# Side-chain edits in a nanobody designed against a Clostridium CRO repressor-like protein

The target was a CRO repressor-like DNA-binding protein from Clostridium, possibly one domain of it.

Target sequence: MREKRCLTPLGITCKKMMVEKSISQAELAKRVGTSSKYLDLIFHGDRTGKKYILRIIRELGIDSENIKENYSL

Starting nanobody (VHH), numbered sequentially along the chain: QVQLVETGGGLVQPGGSLRLSCTASGFTFSSAYMTWYRQAPGKQRELVAVIFPNGDDTNYTDSVRGRFTISRDNTKNMVYLQMNSLKPEDTAVYYCNVLFSTSWGQGTQVTVSS

The predicted pose of the binder on its target:
Amino acid sequence: MREKRCLTPLGITCKKMMVEKSISQAELAKRVGTSSKYLDLIFHGDRTGKKYILRIIRELGIDSENIKENYSL
Amino acid sequence: QVQLVETGGGLVQPGGSLRLSCTASGFTFSSAYMTWYRQAPGKQRELVAVIFPNGDDTNYTDSVRGRFTISRDNTKNMVYLQMNSLKPEDTAVYYCNVLFSTSWGQGTQVTVSS
Repeated sequence: MREKRCLTPLGITCKKMMVEKSISQAELAKRVGTSSKYLDLIFHGDRTGKKYILRIIRELGIDSENIKENYSL
Repeated sequence: QVQLVETGGGLVQPGGSLRLSCTASGFTFSSAYMTWYRQAPGKQRELVAVIFPNGDDTNYTDSVRGRFTISRDNTKNMVYLQMNSLKPEDTAVYYCNVLFSTSWGQGTQVTVSS
């Protein structure tokens, strides 16, 4: 568990979107309702993240142009 | 180039059912997270459901949980949305998409009206 693991394709894509939207992993975790450590497990494929995936997609989503800035889940 | 074609919309009464289909191309479908969104008149497009690449894991927004079922057929590059117990509030144009794509299809209109 403490060994370094590569990011999954989901993890890579999510990290890219976090940079584009200037959202830190700690901030994403807060908005999504989980911990930064648990997000790390999801992005490295140790957890599916099924419970949180919709919230992650909403916060990082490609529809940022259609999403009002003051909304969160 | 990502292309998405949504079909299966229509006019139904409250409590009715519809099955939407989405044909996808321009990306590796079998490794993609696929989504359904909807957009009611005058409102923002909202995420409705997501299905993982393997087809086994899904999630839904609370307003449709238990009524809508997302599924996929990786051999046909298709995503589906089975909509049961439809309500007037479900009236919208429905769009499928691949995760984080900015390319959208024409969508398919679902109208739930008595």

All structures and binding effects reported here were computed, and none was measured.

## 1. F52Y + D57E + T58I + S101L

In mutant F52Y + D57E + T58I + S101L, predicted target binding was greatly diminished. In the starting binder, Phe52 of CDR2 rested against target Thr48, Lys50 and Ile53, and Asp57 formed a salt bridge with Lys50. Binder Thr58 and Ser101 only grazed the target. The variant could not be placed reliably, so no single edit could be blamed, and the start remained the running best.

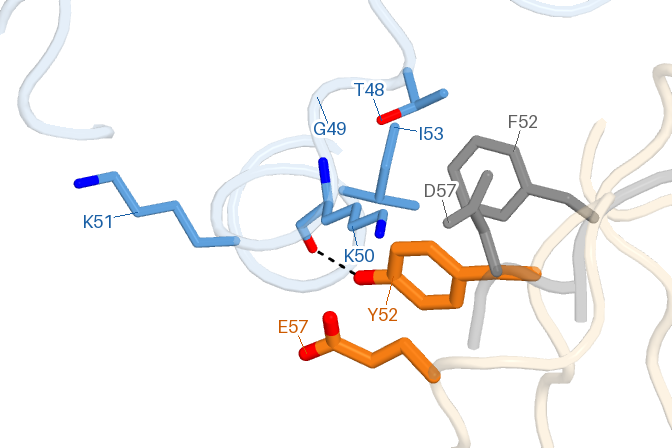
F52Y and D57E are shown near target Thr48, Lys50 and Ile53, with old side chains gray, new ones orange and target residues blue. Throughout, dashed lines are the polar contacts of just the one model drawn; the text counts only contacts that most of the models share.

## 2. Y33Q + F52I + T58N + F100L

Y33Q + F52I + T58N + F100L amounted to a large downgrade in predicted binding. Three aromatic contacts were replaced at once: binder Tyr33 in CDR1, which lay against target Leu10, Phe52 in CDR2 and Phe100 in CDR3. No dependable binding arrangement emerged, possibly because so much nonpolar surface was removed. The edits were discarded.

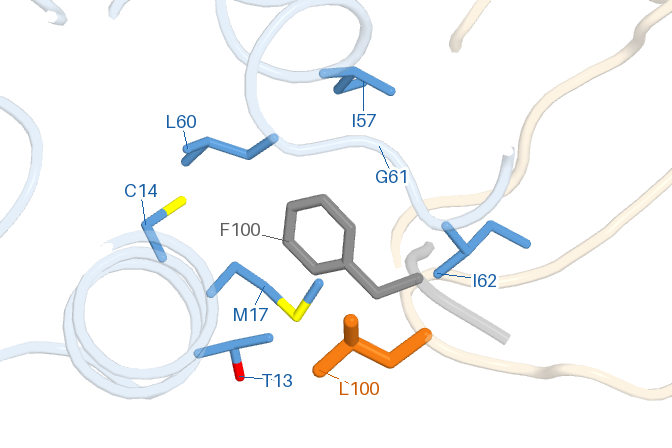
F100L is overlaid on the earlier pose near target Thr13, Cys14, Met17 and Leu60.

## 3. F100A

Our model estimated that F100A diminished binding. Binder Phe100 had nestled against target Thr13, Cys14, Met17, Leu60 and Gly61, whereas alanine only brushed Thr13 and Ile62. The binder shifted, bringing its Tyr33 against target Ile53. A methyl group was probably too small for this largely hydrophobic patch, and Phe100 stayed.

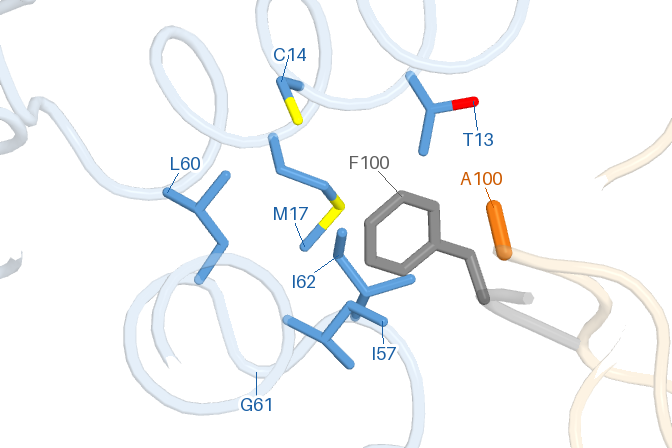
F100A is shown with target Thr13, Met17, Leu60 and Ile62.

## 4. S31I + D56R + L99P + T102G

S31I + D56R + L99P + T102G left the binder's predicted hold on the target about as it was. Binder Ile31 made a new contact with target Pro9, and Pro99 preserved leucine's contact with target Ile57. Gly102 lost a marginal touch on target Ile62, position 56 remained unengaged, and binder Tyr33 reached target Ile53. Gains and losses may have cancelled, and the set was not adopted.

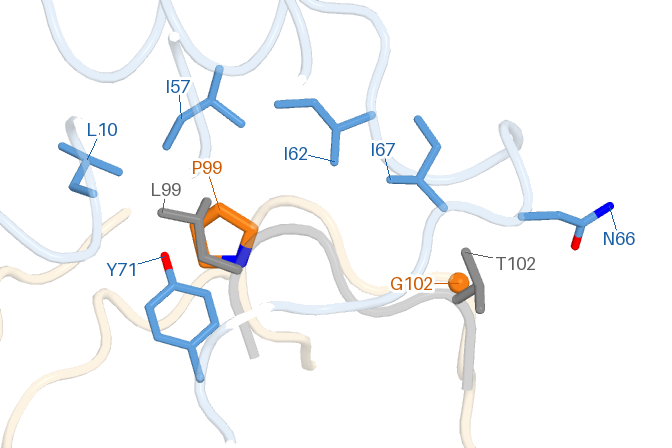
L99P and T102G are shown with target Leu10, Ile57 and Ile62.

## 5. F100L

The F100L variant was set against the running best, and its predicted binding was inferior. Leucine still reached target Thr13, Cys14, Met17 and Leu60, and exchanged Gly61 for Ile62. Hydrophobicity alone thus appeared insufficient, and the broad, flat ring of phenylalanine probably fitted the patch more closely. The starting design remained the running best.

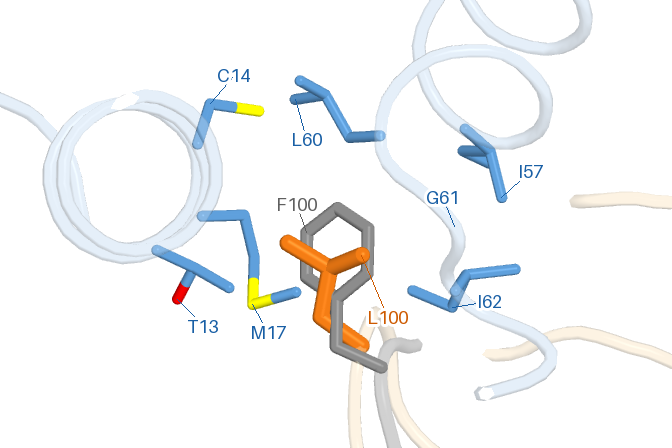
F100L is shown with target Thr13, Cys14, Met17, Leu60 and Ile62.

## 6. Y33H

In mutant Y33H, predicted target binding was enhanced. Histidine kept the binder's contact with target Leu10 and added Ile53. The smaller ring may have settled more easily between these aliphatic side chains, although Tyr33 had also reached Ile53 in designs 3 and 4 without an overall gain. This design became the running best.

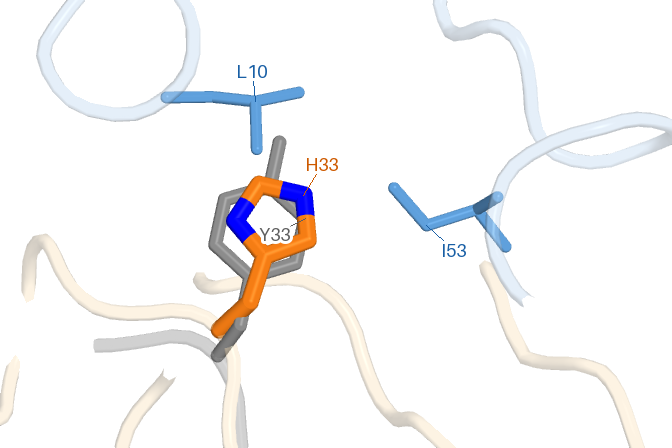
Y33H is shown with target Leu10 and Ile53.

## 7. L99I

L99I, added to the His33 design, counted as an upgrade in predicted binding. Both isomers at this CDR3 position lay against target Ile57, so the contacts did not explain the gain. The beta-branched isoleucine may have fitted better or steadied the loop. It was carried forward with His33.

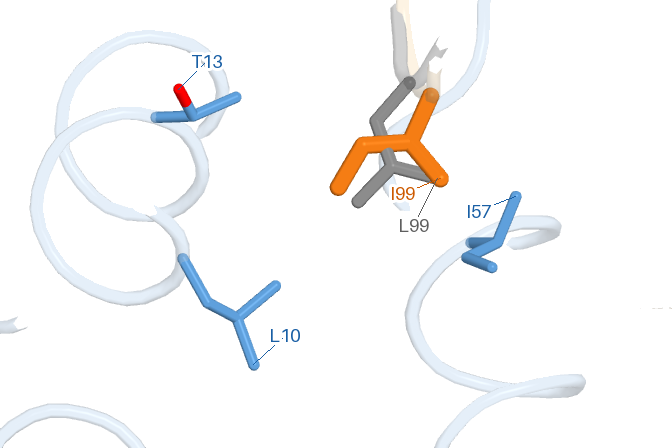
L99I is shown with target Leu10, Thr13 and Ile57.

## 8. S31I + F52Y + D56R + T102S

Our model estimated that S31I + F52Y + D56R + T102S boosted binding. Binder Tyr52 retained the ring contacts with target Thr48, Lys50 and Ile53 and added hydrogen bonds to the backbone of Thr48 and Lys50, as its hydroxyl would allow. Binder Ser31 had only skimmed target Pro9, but Ile31 engaged both Pro9 and Tyr71. Binder Ala32 and Val98 also met Tyr71.

The contact at binder position 102 moved from target Ile62 to Ser64, binder His33 lost target Ile53, and Arg56 found no steady partner. The hydrogen bonds and the cluster around target Tyr71 were plausible contributors, but no edit was isolated. All four entered the running best.

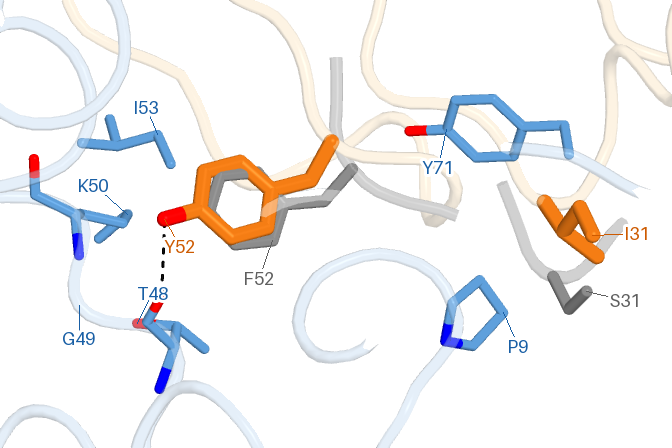
F52Y and S31I are shown with target Pro9, Thr48, Lys50, Ile53 and Tyr71.

## 9. S102K

S102K left the predicted hold on the target essentially unchanged. Binder Ser102 had touched target Ser64, while the longer lysine lay along Ile67 and Glu69, with no salt bridge evident. This CDR3 position seemed tolerant of size and charge, and serine was retained.

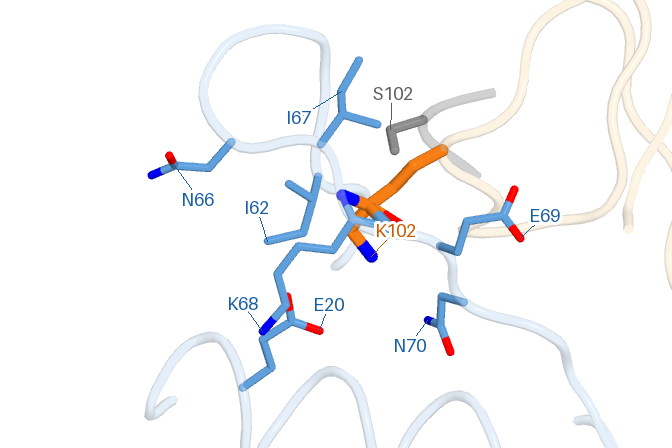
S102K is shown with target Ile62, Ile67 and Glu69.

## 10. Y52N

The Y52N variant was compared with the running best, and its predicted binding was far inferior. The ring contacts and hydrogen bonds of binder Tyr52 disappeared, and the nanobody adopted a different pose in which Asn52 bonded to the backbone of target Gly45. A short polar group apparently could not replace the ring, so Tyr52 stayed.

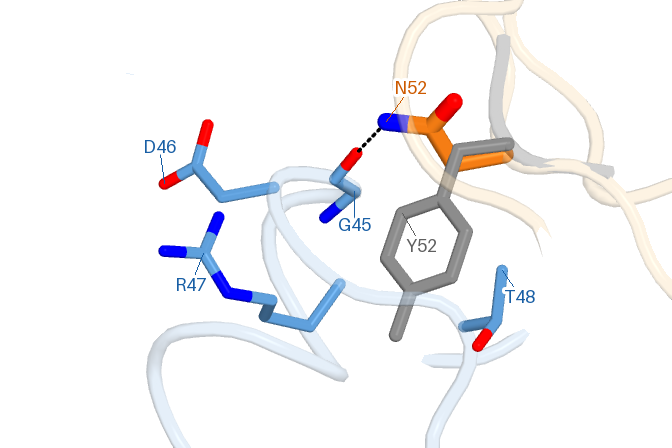
Y52N is shown near target Gly45 and Thr48, with the old binder overlaid on the new pose.

## 11. V50I

In mutant V50I, predicted target binding was diminished. Binder Val50 in CDR2 sat against Ile53, Leu54 and Ile57 of a target helix. Isoleucine, although larger, kept only the first two contacts, suggesting that its extra carbon disturbed an already snug fit. Valine was kept.

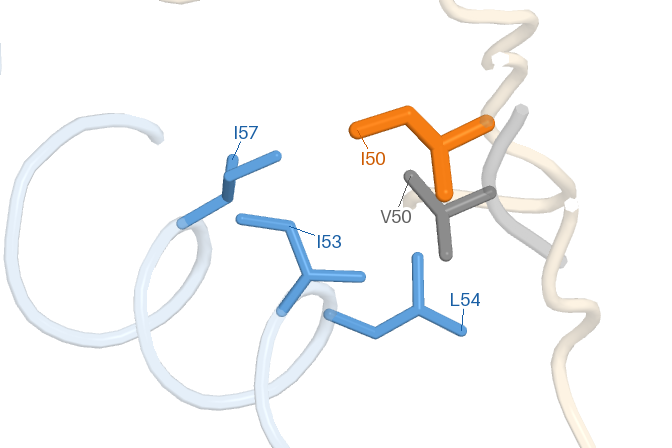
V50I is shown with target Ile53, Leu54 and Ile57.

## 12. F100N

F100N represented a large downgrade in predicted binding. In the running best, binder Phe100 covered target Thr13, Cys14, Met17 and Leu60 and shared a main-chain hydrogen bond with Asp63. Asparagine kept only Thr13, as might be expected of a polar amide on a hydrophobic patch.

The binder also shifted: its Ile31 and Ala32 left target Tyr71, and its Val50 left target Ile57. A new contact between binder Tyr37 and target Asp63 evidently did not compensate, and the edit was dropped.

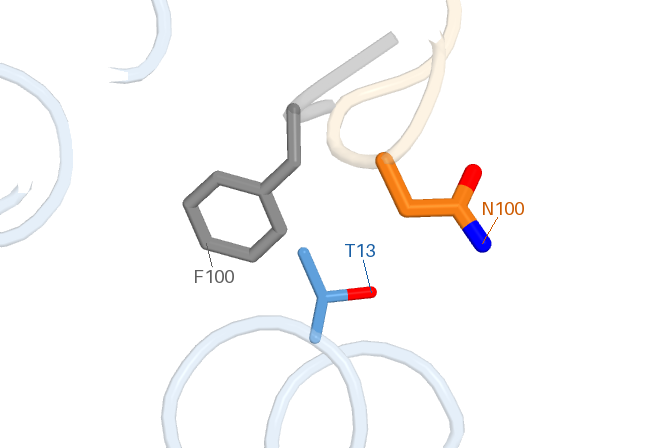
F100N is shown near target Thr13, with the old binder overlaid on the new pose.

## 13. H33G

Our model estimated that H33G sharply diminished binding. Glycine removed the ring that had rested on target Leu10, and the resulting complex was too uncertain to interpret. An empty space, a more flexible CDR1 or both could have been responsible. Histidine remained in place.

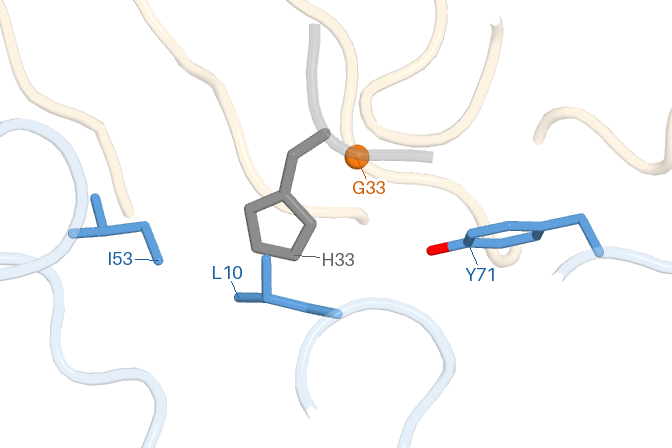
H33G is shown with target Leu10, Ile53 and Tyr71.

## 14. S101D

S101D left the binder's predicted hold looser than that of the running best. Binder Ser101 in CDR3 had touched target Ile67, but aspartate made no stable contact. The pose moved, and binder Ile31, Ala32 and Val98 all lost target Tyr71. A carboxylate was probably ill suited to a nonpolar neighbour in this acidic stretch of the target, and serine stayed.

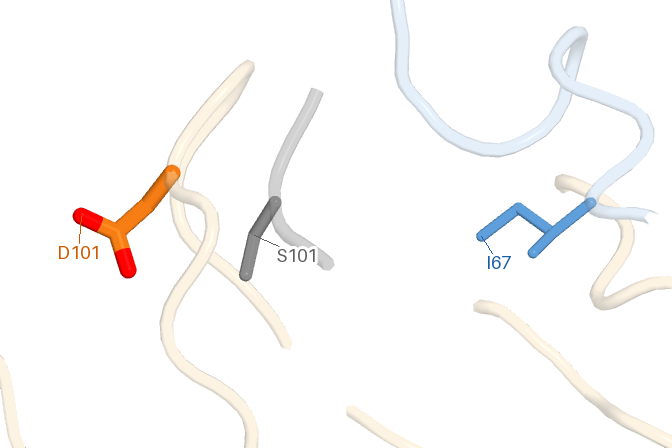
S101D is shown with target Ile67.

## 15. N59W

The N59W variant was set against the running best, and its predicted binding was much poorer. Binder Asn59 in CDR2 had hydrogen-bonded to the backbone of target Lys50 while touching Leu54. With tryptophan, no credible pose was obtained. The bulky indole may have both broken that bond and crowded the helix, and it was not retained.

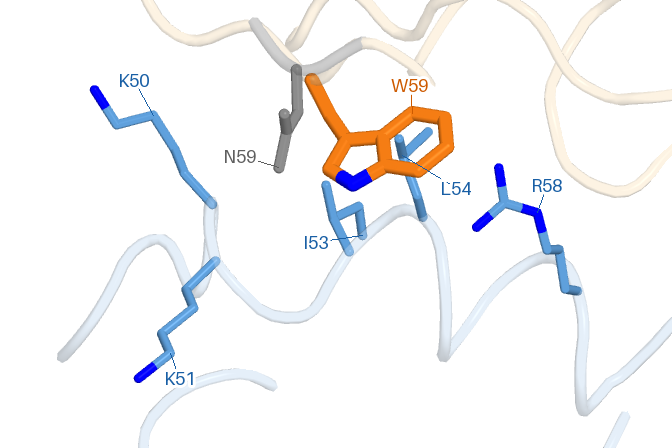
N59W is overlaid on the earlier pose near target Lys50, Lys51 and Leu54.

## 16. I31Y + Y52L + D57E + S101G

In mutant I31Y + Y52L + D57E + S101G, predicted target binding was greatly diminished. Binder Tyr31 lost target Pro9 and Tyr71, and Leu52 touched only target Thr48, without tyrosine's hydrogen bonds. Binder Glu57 still touched target Lys50 but traded the salt bridge for a hydrogen bond to Thr48. Gly101 gave up target Ile67 and formed a backbone hydrogen bond to Tyr71. The losses could not be apportioned among the edits, and none was adopted.

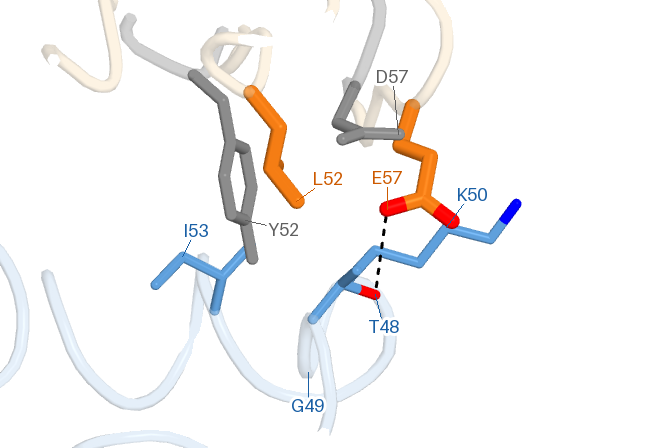
Y52L and D57E are shown with target Thr48, Lys50 and Ile53.

## 17. Y52R

Y52R amounted to a severe downgrade in predicted binding. Binder Tyr52 had supplied both a ring and hydrogen bonds around target Thr48, Lys50 and Ile53, and the arginine variant could not be positioned with confidence. Its flexible side chain probably matched that surface poorly and may have been repelled by target Lys50. The running best was unchanged.

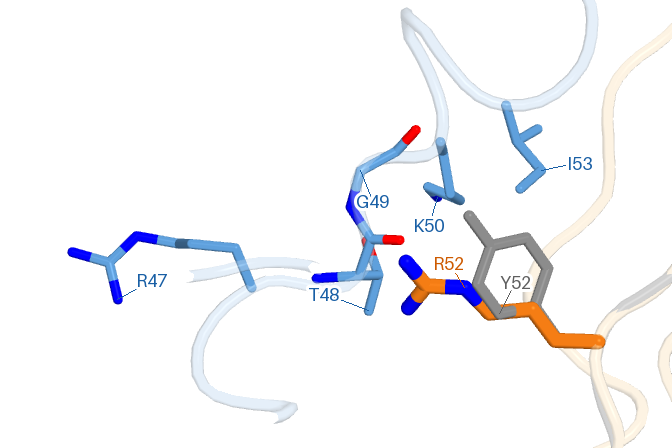
Y52R is overlaid on the earlier pose near target Arg47, Thr48, Lys50 and Ile53.

## The best design overall

Design 8, carrying S31I + Y33H + F52Y + D56R + L99I + T102S, had a confidently modelled interface and far better predicted binding than the start.

Final sequence: QVQLVETGGGLVQPGGSLRLSCTASGFTFSIAHMTWYRQAPGKQRELVAVIYPNGRDTNYTDSVRGRFTISRDNTKNMVYLQMNSLKPEDTAVYYCNVIFSSSWGQGTQVTVSS

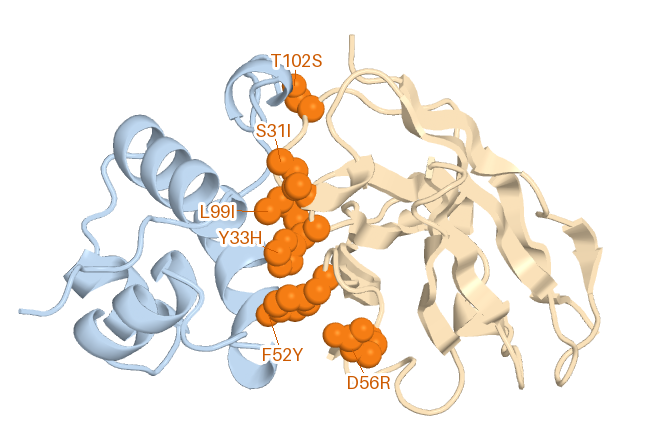
The final complex is shown with the target pale blue, the binder pale orange and the side chains that differ from the start as orange spheres.

## What the target wants from a binder

The predictions favored aromatic side chains at two binder positions. Phe100 suited the patch formed by target Thr13, Cys14, Met17 and Leu60, where leucine and alanine did worse and asparagine far worse. Tyr52 combined ring contacts with backbone hydrogen bonds at target Thr48 and Lys50, although its advantage over phenylalanine was never isolated.

Along the target helix bearing Ile53, Leu54 and Ile57, they favored closely fitting aliphatic groups: valine over isoleucine at binder position 50, and isoleucine over leucine at 99. Histidine was preferred at 33, against target Leu10, and small, uncharged serine at 101, beside target Ile67. Binder Asn59 supplied a compact hydrogen-bonding group for the backbone of target Lys50.

Binder Ile31, against target Pro9 and Tyr71, and Asp57, paired with target Lys50, belonged to the best design but were not tested singly. Framework Leu47, Thr61 and Trp104 also contacted the target and were never varied. Position 102 accepted serine or lysine, and 56 made no steady contact.

The predictions argued most strongly against asparagine or arginine at binder position 52, asparagine at 100, glycine at 33 and tryptophan at 59, and less strongly against a negative charge at 101.